# Recognition of an EthD domain-containing protein by a minibinder

The target was an EthD domain-containing protein with this sequence: MVKVCGNYRWKDGARFDQVYYRTEHMRITRELLLPLGLQRLESDETQSAGEPKPGAIVASSNAYFLSLAAAQAALTLAGAKLLVDVPNFTDINPEIHVCAVTRQYHVGE

The starting minibinder had this sequence: MKKLEKEFKKKAKKFKKEFKKKLLKKGILTEEEIKNNLSVDVEYVKTKKGKLKIKVSFIYTLGTKNHPFIFYISFYFDSFDDLEEFLELV

A model of the two together, with the target as the first chain:
Amino acid sequence: MVKVCGNYRWKDGARFDQVYYRTEHMRITRELLLPLGLQRLESDETQSAGEPKPGAIVASSNAYFLSLAAAQAALTLAGAKLLVDVPNFTDINPEIHVCAVTRQYHVGE
Amino acid sequence: MKKLEKEFKKKAKKFKKEFKKKLLKKGILTEEEIKNNLSVDVEYVKTKKGKLKIKVSFIYTLGTKNHPFIFYISFYFDSFDDLEEFLELV
Repeated sequence: MVKVCGNYRWKDGARFDQVYYRTEHMRITRELLLPLGLQRLESDETQSAGEPKPGAIVASSNAYFLSLAAAQAALTLAGAKLLVDVPNFTDINPEIHVCAVTRQYHVGE
Repeated sequence: MKKLEKEFKKKAKKFKKEFKKKLLKKGILTEEEIKNNLSVDVEYVKTKKGKLKIKVSFIYTLGTKNHPFIFYISFYFDSFDDLEEFLELV
């Protein structure tokens, strides 16, 4: 299992629309990646009491694929198109990482 | 040496052309977006241990000089045969 991680780090004066991100952007992402081998998609919103500090991750996503090759192909085909939607919710450039999922534990197995 | 460099440039140009064709056929990006905003770079790189690899970079740029949005990802391959196998997956 391989995942593509996208992280958004806060900077002074940034804009991040959490509602658009978890709704419209995730819908677009699912629709685009599903035919490219997407197995699981997650979005995350950092929980904090106050204004984010510069450098803090305010939102992230994880897209899961069966193999490194599948993740690379999906990202290569779809990454630019997903970037087209990013200005609709933020002025932060996402940081993209491709990670091997080395261990997963599920409660009750 | 010049023959190997010429063959590398030919194979790199072929890969770029074929990849852009596949991207256009899938309808993910428009022809103008591919032409104006997408760059595909193919280069030989030497690892710290001295091994030669093919680095392929996909760069997509949006926005303005003051507010650029950049998609950048790169992958490393041992040979053009491995790169061709990757192209068959896309």

However plausible, the structures and binding effects described here were computed, not measured.

## The binder's third helix and third strand

The first design carried L89A, and its predicted binding was worse than that of the starting binder, which remained the incumbent, the best design so far. Leu89, in the binder's third helix, had only grazed the target's Ala69 and Ala73. The smaller alanine settled against target Ala69, and farther off the binder's Ile28 reached target Leu36 while its Glu33 formed a salt bridge with target Lys81. Binder Leu62, however, lost target Leu83. That loss of hydrophobic packing may have outweighed the gains.

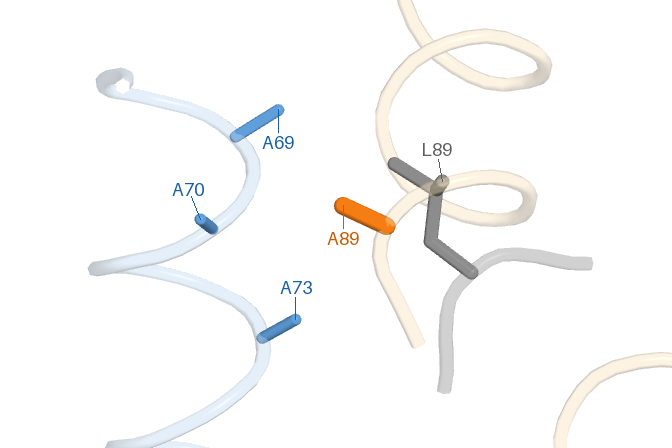
The L89A edit near target Ala69 and Ala73, with the old side chain in gray, the new one in orange and target residues in blue. Only one of the repeated predictions is pictured each time, with dashes for its possible hydrogen bonds; the discussion ignores those that don't recur across predictions.

The model indicated that F69A+I73Q+F86V greatly weakened the interface. On the binder's third strand, Phe69 had covered the target's Leu83, Val86, Pro87, Thr90 and Asp91, and Ile73 had met target Leu75. Phe86, in the binder's third helix, had lain across target Gln72, Ala73 and Thr76. The variant could not be placed reliably on the target. Removing two rings and making a hydrophobic residue polar probably sacrificed much buried surface, though no edit could be blamed individually.

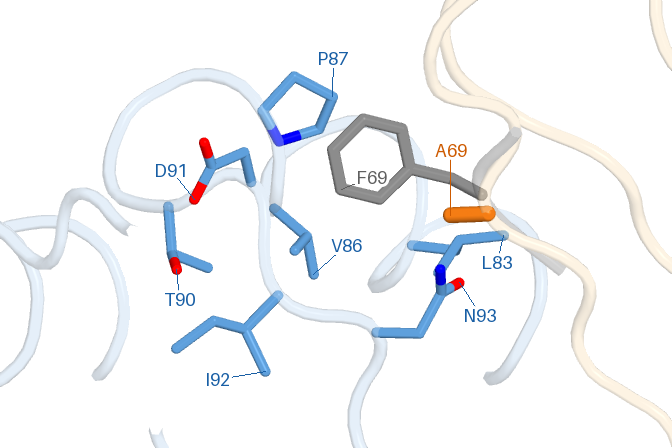
F69A, laid onto the incumbent's pose, beside target Leu83, Val86, Pro87, Thr90 and Asp91.

The F71I variant showed far poorer predicted binding. Phe71, on the binder's third strand, had rested on the target's Leu75, Gly79 and Leu83, and with isoleucine there the binding mode became uncertain. Glycine leaves a hollow on a helix surface that a partner's side chain can fill. Isoleucine, shorter than phenylalanine and branched next to the backbone, may have fitted this hollow badly despite being hydrophobic.

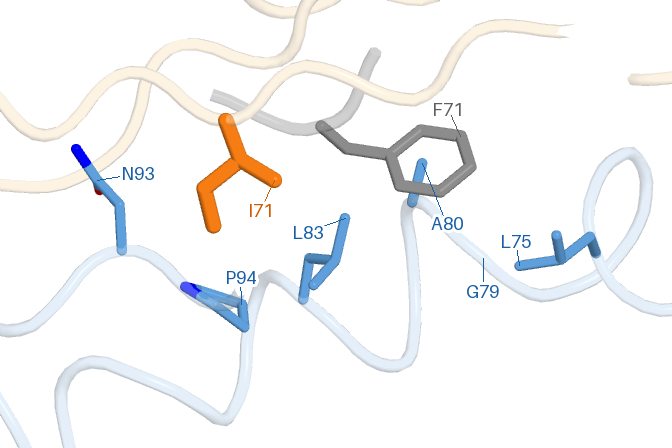
F71I with target Leu75, Gly79 and Leu83.

## Around the target's Thr76 and Leu77

After L23I, computed binding was worse than the incumbent's. Both isomers, at this position in the binder's first helix, leaned on target Leu77. Elsewhere the salt bridge from binder Glu33 to target Lys81 appeared, and binder Ile28 parted from target Leu32. Moving the branch point may have disturbed the neighboring loop, but the contacts gave no clear explanation.

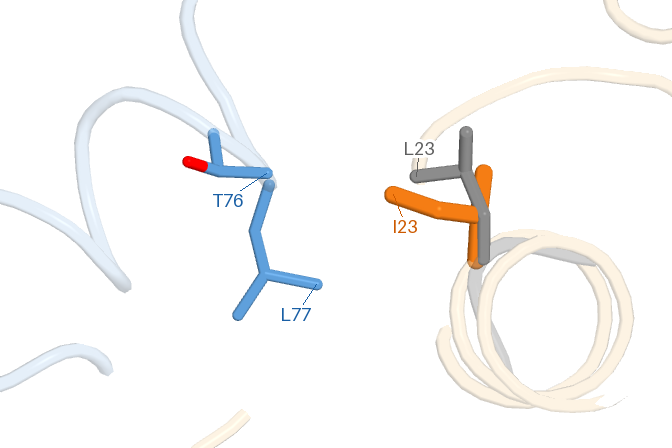
L23I next to target Thr76 and Leu77.

According to the model, I28F+F58E+F71H weakened the interface. In the binder's loop, Phe28 kept target Leu32 and Leu77 and traded Lys81 for Leu36. On its second strand, Glu58 still touched target Thr76 and added a hydrogen bond to it. Binder His71 held target Leu83 and reached Ile96, but gave up Leu75 and Gly79. Despite some gains elsewhere, binder Phe69 lost target Pro87 and Asp91, and binder Ile70 lost its backbone hydrogen bond to target Asn93. A polar imidazole on a hydrophobic patch could have loosened this strand, although the histidine was not tested alone.

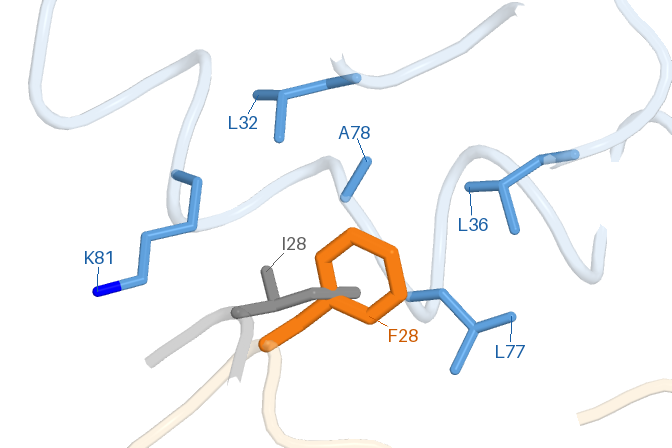
I28F among target Leu32, Leu36, Leu77 and Lys81.

The K26E+Y60M+F75Y variant showed much poorer binding in the prediction. The binder's Lys26, in the first helix, had lain against target Leu77, its Tyr60, on the second strand, against target Ala80, and its Phe75, on the third, against target Gln72. No dependable complex emerged afterward. A reversed charge, a lost ring and an added hydroxyl could each have disrupted packing.

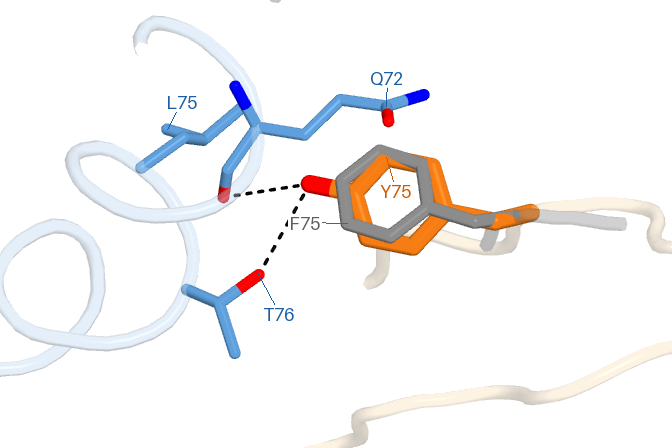
F75Y near target Gln72, Leu75 and Thr76.

Binding after Y60R+F75Y+V90M was predicted to be far worse than the incumbent's. Besides the rings facing target Ala80 and Gln72, this design changed the binder's terminal Val90, which had touched target Ala73 and Leu77. The new contacts were too uncertain to read. Arginine would be costly to bury against an alanine, but this design also shared F75Y with the previous one, so the hydroxyl was equally suspect.

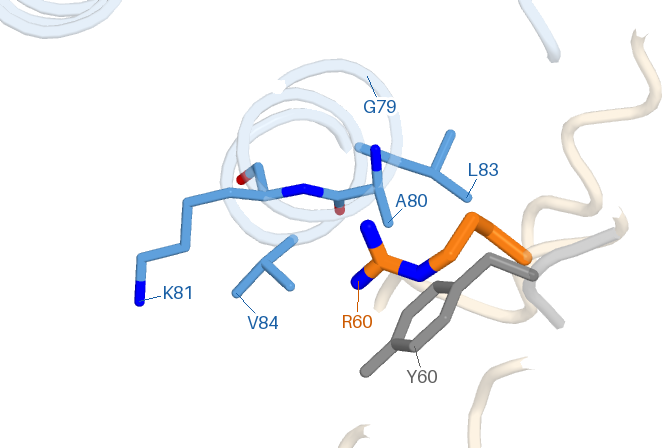
Y60R, superimposed on the incumbent's pose, with target Ala80, Leu83 and Val84.

The model had L29Y+P68A+F86M weakening the interface severely. Leu29, in the binder's loop, had met target Ala80 and Lys81, and the backbone of binder Pro68, on the third strand, had hydrogen-bonded to target Asn93. Binder Phe86 had covered the target helix around Thr76. The variant found no convincing orientation. Crowding in the loop, loss of proline's rigidity and loss of a flat packing surface were all possible causes.

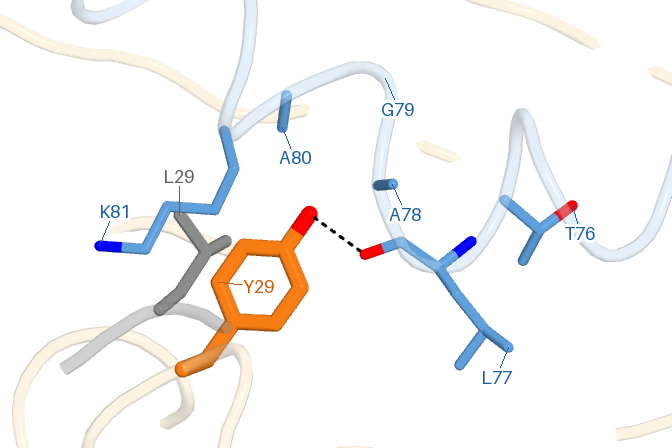
L29Y beside the target stretch from Thr76 to Lys81.

The I28Y+F69S+F71Y variant showed poorer computed binding. It enlarged the binder loop residue that had touched target Leu32, Leu77 and Lys81, removed the ring over target Val86 and Pro87, and added a hydroxyl to the ring facing target Gly79. Its position on the target was unresolved. Each edit brought a hydroxyl toward largely nonpolar surface, where shedding water may have gone unrewarded.

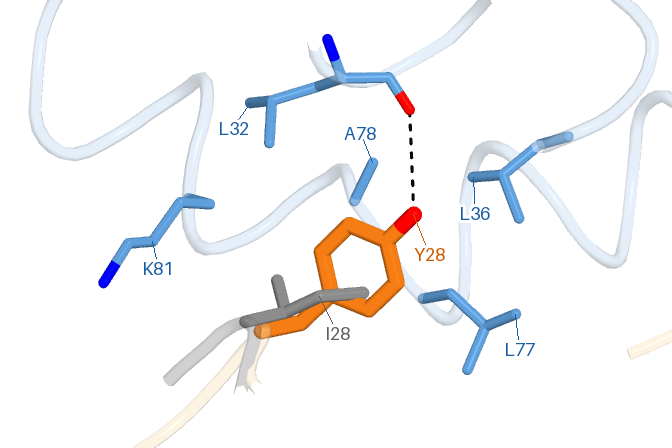
I28Y with target Leu32, Leu77 and Lys81.

## The binder's sheet against the target's helical face

With F58Q, predicted binding was better than the incumbent's, and this design took its place. Binder Phe58 had simply rested on target Thr76, whereas the glutamine hydrogen-bonded to that residue's backbone. Binder Phe71 gained target Ala80, binder Val90 gained target Thr76, and binder Glu33 paired with target Lys81. In exchange, binder Ile28 lost target Leu32, and binder Phe86 lost target Gln72 and Ala73. An amide can satisfy a backbone polar group as a phenyl ring cannot, which plausibly helped in this setting. The salt bridge was a weaker explanation, having also appeared in designs that fared worse.

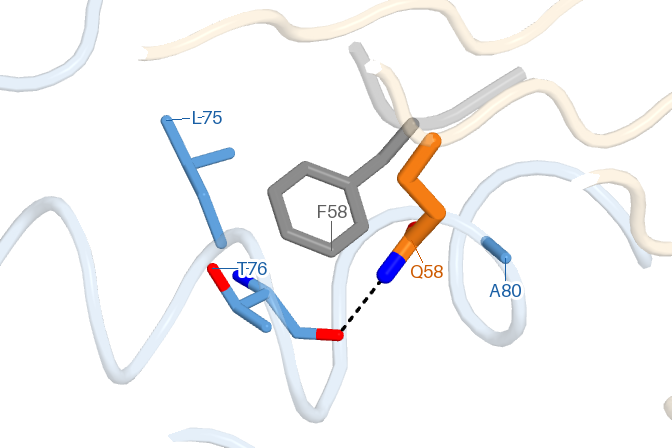
F58Q facing target Leu75, Thr76 and Ala80.

The model indicated that I28A+F69W+L89A strengthened the interface, and all three edits joined F58Q in the incumbent. Binder Trp69 kept target Val86, Pro87, Thr90 and Asp91, and exchanged Leu83 for Ile92. Binder Ala28 kept target Leu77 but not Lys81, and binder Ala89, like the leucine before it, only brushed the target. Elsewhere, binder Phe71 reached target Pro94, binder Phe75 reached target Leu75, and binder Gln58 gained a hydrogen bond to target Thr76, while the binder's Leu23 and Leu29 lost packing. The broad indole may have suited the patch where the target's helix runs into a loop, but its contribution was not isolated. L89A, unfavorable alone, was at least tolerable in this company.

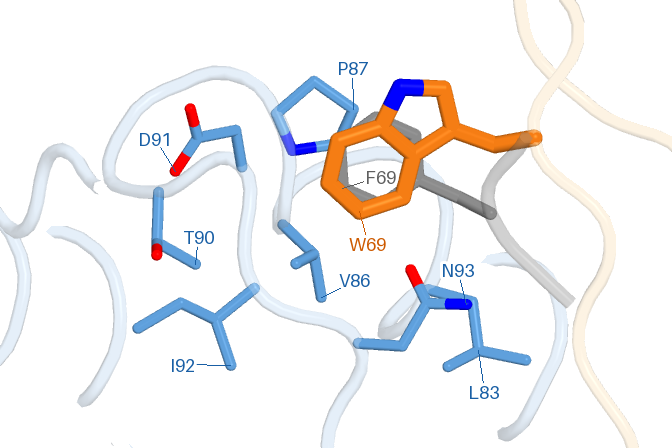
F69W over target Val86, Pro87, Thr90, Asp91 and Ile92.

The L23E+Q58T+F77Q variant showed far poorer predicted binding. The binder's Leu23 and its third-strand Phe77 had only skimmed target Thr76 and Gln72, respectively, while its Gln58 had both touched and hydrogen-bonded to Thr76. No trustworthy arrangement was obtained. Threonine may have been too short to replace glutamine, or the polar replacements at the other sites may have damaged the binder's own core.

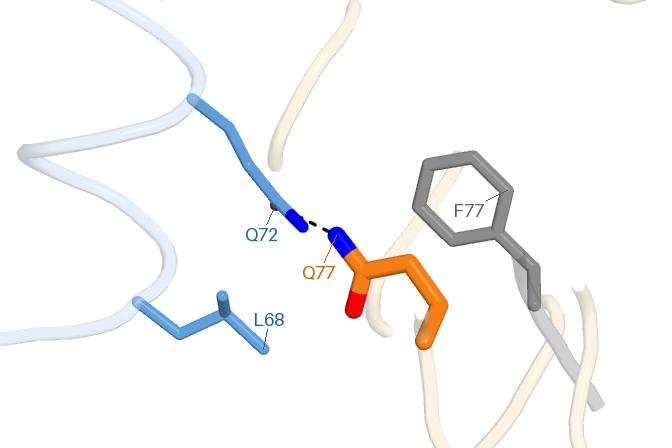
F77Q near target Leu68 and Gln72.

Computed binding after F86Y was on par with the incumbent's, and the edit was not kept. Binder Tyr86 preserved the packing against target Gln72 and Thr76 and added a hydrogen bond to Thr76, which binder Leu23 now touched as well. Meanwhile, the hydrogen bonds from binder Gln58 to target Thr76 and from binder Ile70 to target Asn93 disappeared. The gains and losses seemed to cancel.

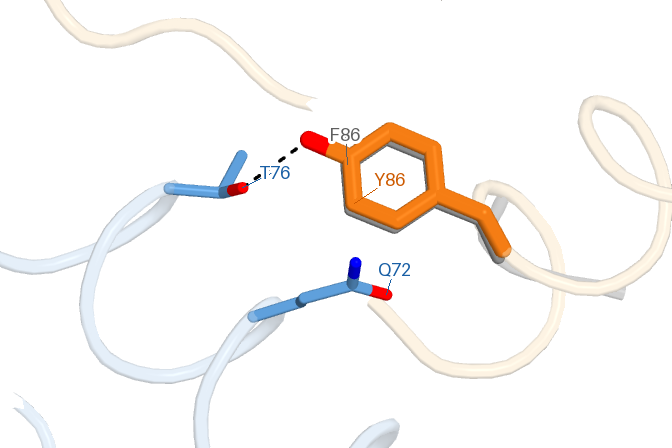
F86Y against target Gln72 and Thr76.

In the model, F75L weakened the interface greatly. Binder Phe75 had spanned the target's Gln72 and Leu75, but the leucine reached only Gln72. Binder Val90 also lost target Thr76, although binder Leu23 gained it. Because the edit came alone, it showed that this position was sensitive, probably because the ring's length and flat face were needed to close the packing against target Leu75.

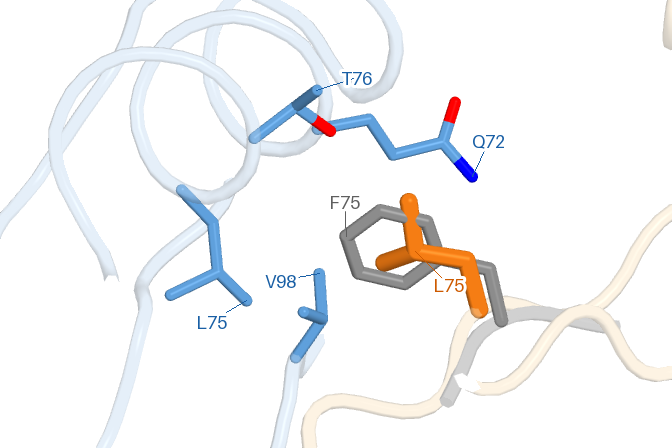
F75L with target Gln72, Leu75 and Thr76.

The Q58M+Y60F+F86Q variant showed much poorer modelled binding. It removed the binder amide that had bonded to target Thr76, took the hydroxyl off the ring on target Ala80, and put a flexible polar chain in place of the ring on target Gln72 and Thr76. With no well-defined complex, these effects could not be separated. Every design lacking a ring at binder position 86 fared far worse, though each carried other edits too.

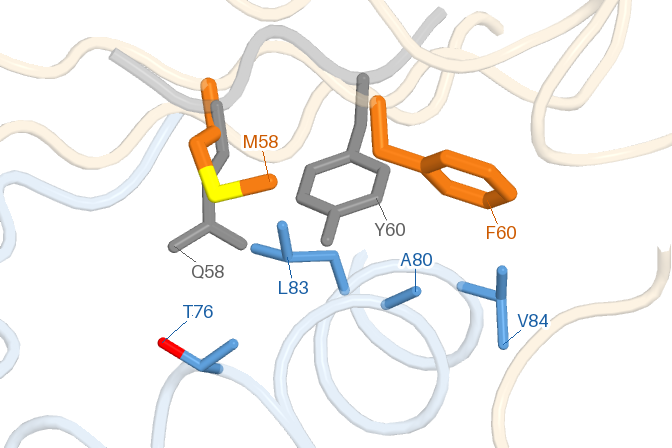
Y60F and Q58M, laid onto the incumbent's pose, near target Thr76, Ala80, Leu83 and Val84.

Binding after F71L+I73L+L87Y was predicted to be better than the incumbent's, and all three edits were carried forward. Binder Phe71 had by then been touching target Leu83, Asn93 and Pro94, whereas Leu71 sat on target Gly79 and Leu83. Binder Leu73 kept the isoleucine's contact with target Leu75, and position 87, in the binder's third helix, made no lasting contact before or after. The binder's Tyr60 and Trp69 both gained target Leu83, Trp69 let go of target Ile92, and binder Leu29 regained target Ala80.

The earlier F71I design made a useful contrast, since a ring was evidently not essential at position 71. Leucine branches one carbon farther out than isoleucine and may have fitted better over the glycine, letting its neighbors close around target Leu83. The background and companion edits differed, however, so this remained an inference.

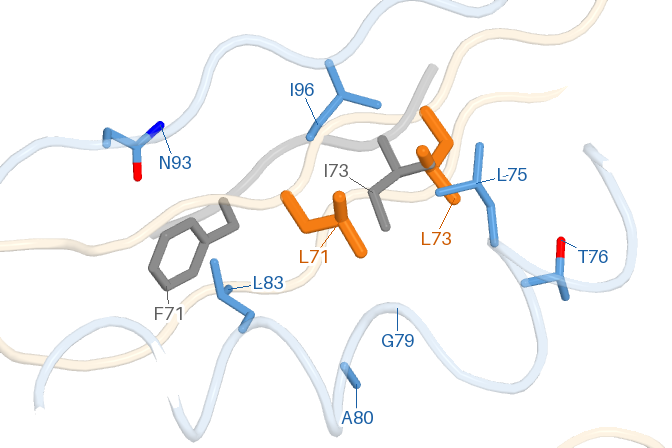
F71L and I73L facing target Leu75, Gly79 and Leu83.

## The binder's periphery and second strand

The model found that H67K left the interface intact, with binding about the same, and the incumbent stayed. Neither histidine nor lysine at this binder loop position held a persistent contact with the target, so the added charge presumably had little to act on.

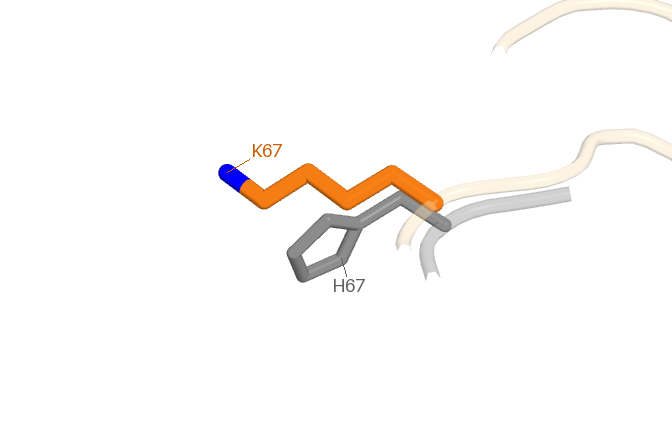
H67K, with no target residue near enough to be drawn.

The E18D+S57T+Q58F variant showed essentially unchanged predicted binding and was not adopted. The conservative edits at binder positions 18, in the first helix, and 57, on the second strand, involved no stable target contact. Restoring binder Phe58 replaced the hydrogen bond to target Thr76 with a glancing touch. The contacts did not explain why this cost so little, though the edits accepted since F58Q may have made the bond dispensable.

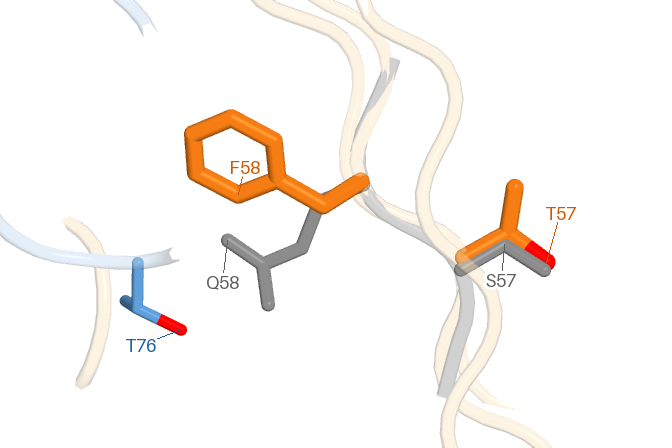
Q58F and S57T beside target Thr76.

After K14E+Q58F+H67K, expected binding was again level with the incumbent's, and these edits were also set aside. The charge reversal in the binder's first helix made no steady contact, binder Lys67 just brushed target Asp91, and binder Phe58 only grazed target Thr76, where glutamine had bonded. A second neutral reversion, with different companions, suggested that glutamine's advantage depended on the surrounding interface.

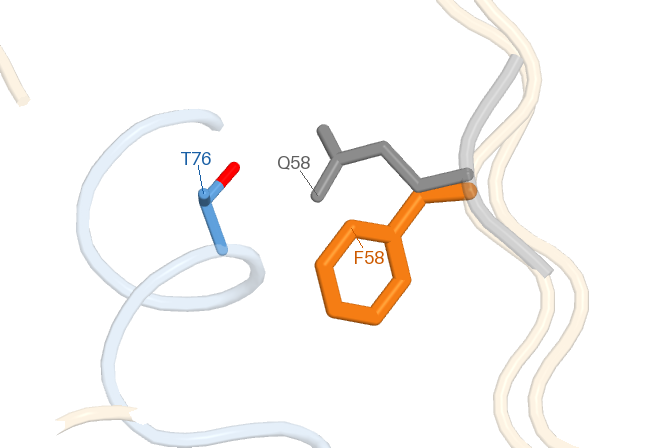
Q58F next to target Thr76.

## The interface as a whole

The best design was the one produced by F71L+I73L+L87Y. Relative to the start it carried I28A+F58Q+F69W+F71L+I73L+L87Y+L89A, its predicted binding was far better, and its interface was modelled with confidence.

Its sequence was: MKKLEKEFKKKAKKFKKEFKKKLLKKGALTEEEIKNNLSVDVEYVKTKKGKLKIKVSQIYTLGTKNHPWILYLSFYFDSFDDLEEFYEAV

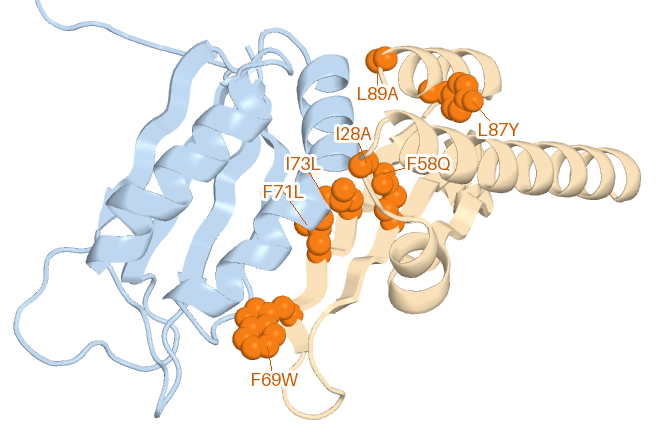
The whole final complex, with the target in pale blue, the binder in pale orange and the side chains that differ from the start as orange spheres.

The predictions favored a largely hydrophobic binder face fitted to the target's helical surface from Gln72 to Pro87 and to the loop beyond. The binder's third strand carried much of it, with a large aromatic residue at 69 over target Leu83, Val86 and Pro87, leucine at 71 over target Gly79, an aliphatic residue at 73 on target Leu75, and phenylalanine at 75 spanning target Gln72 and Leu75. Hydrogen bonds tied this strand to the target loop, from binder Trp69 to the backbone of target Thr90 and from the backbone of binder Ile70 to target Asn93.

Around that strand, the favored binder kept Tyr60 and Leu62 on the patch formed by target Ala80, Leu83 and Val84, and a ring at position 86, with phenylalanine and tyrosine about equal, on target Gln72 and Thr76. Its Phe19, Lys26, Ala28 and Val90 enclosed target Thr76 and Leu77. Glutamine at binder position 58 offered Thr76 a hydrogen bond that appeared helpful at first and optional later.

The predictions most clearly disfavored isoleucine at binder position 71 and leucine at 75, and less severely isoleucine at 23, although all looked conservative. They also went against combinations that stripped the rings from 60, 69 or 86 or made the hydrophobic face more polar, while edits at the periphery made little difference. Overall, they favored side chains shaped to the target's helical surface over the mere addition of a hydrogen bond or salt bridge.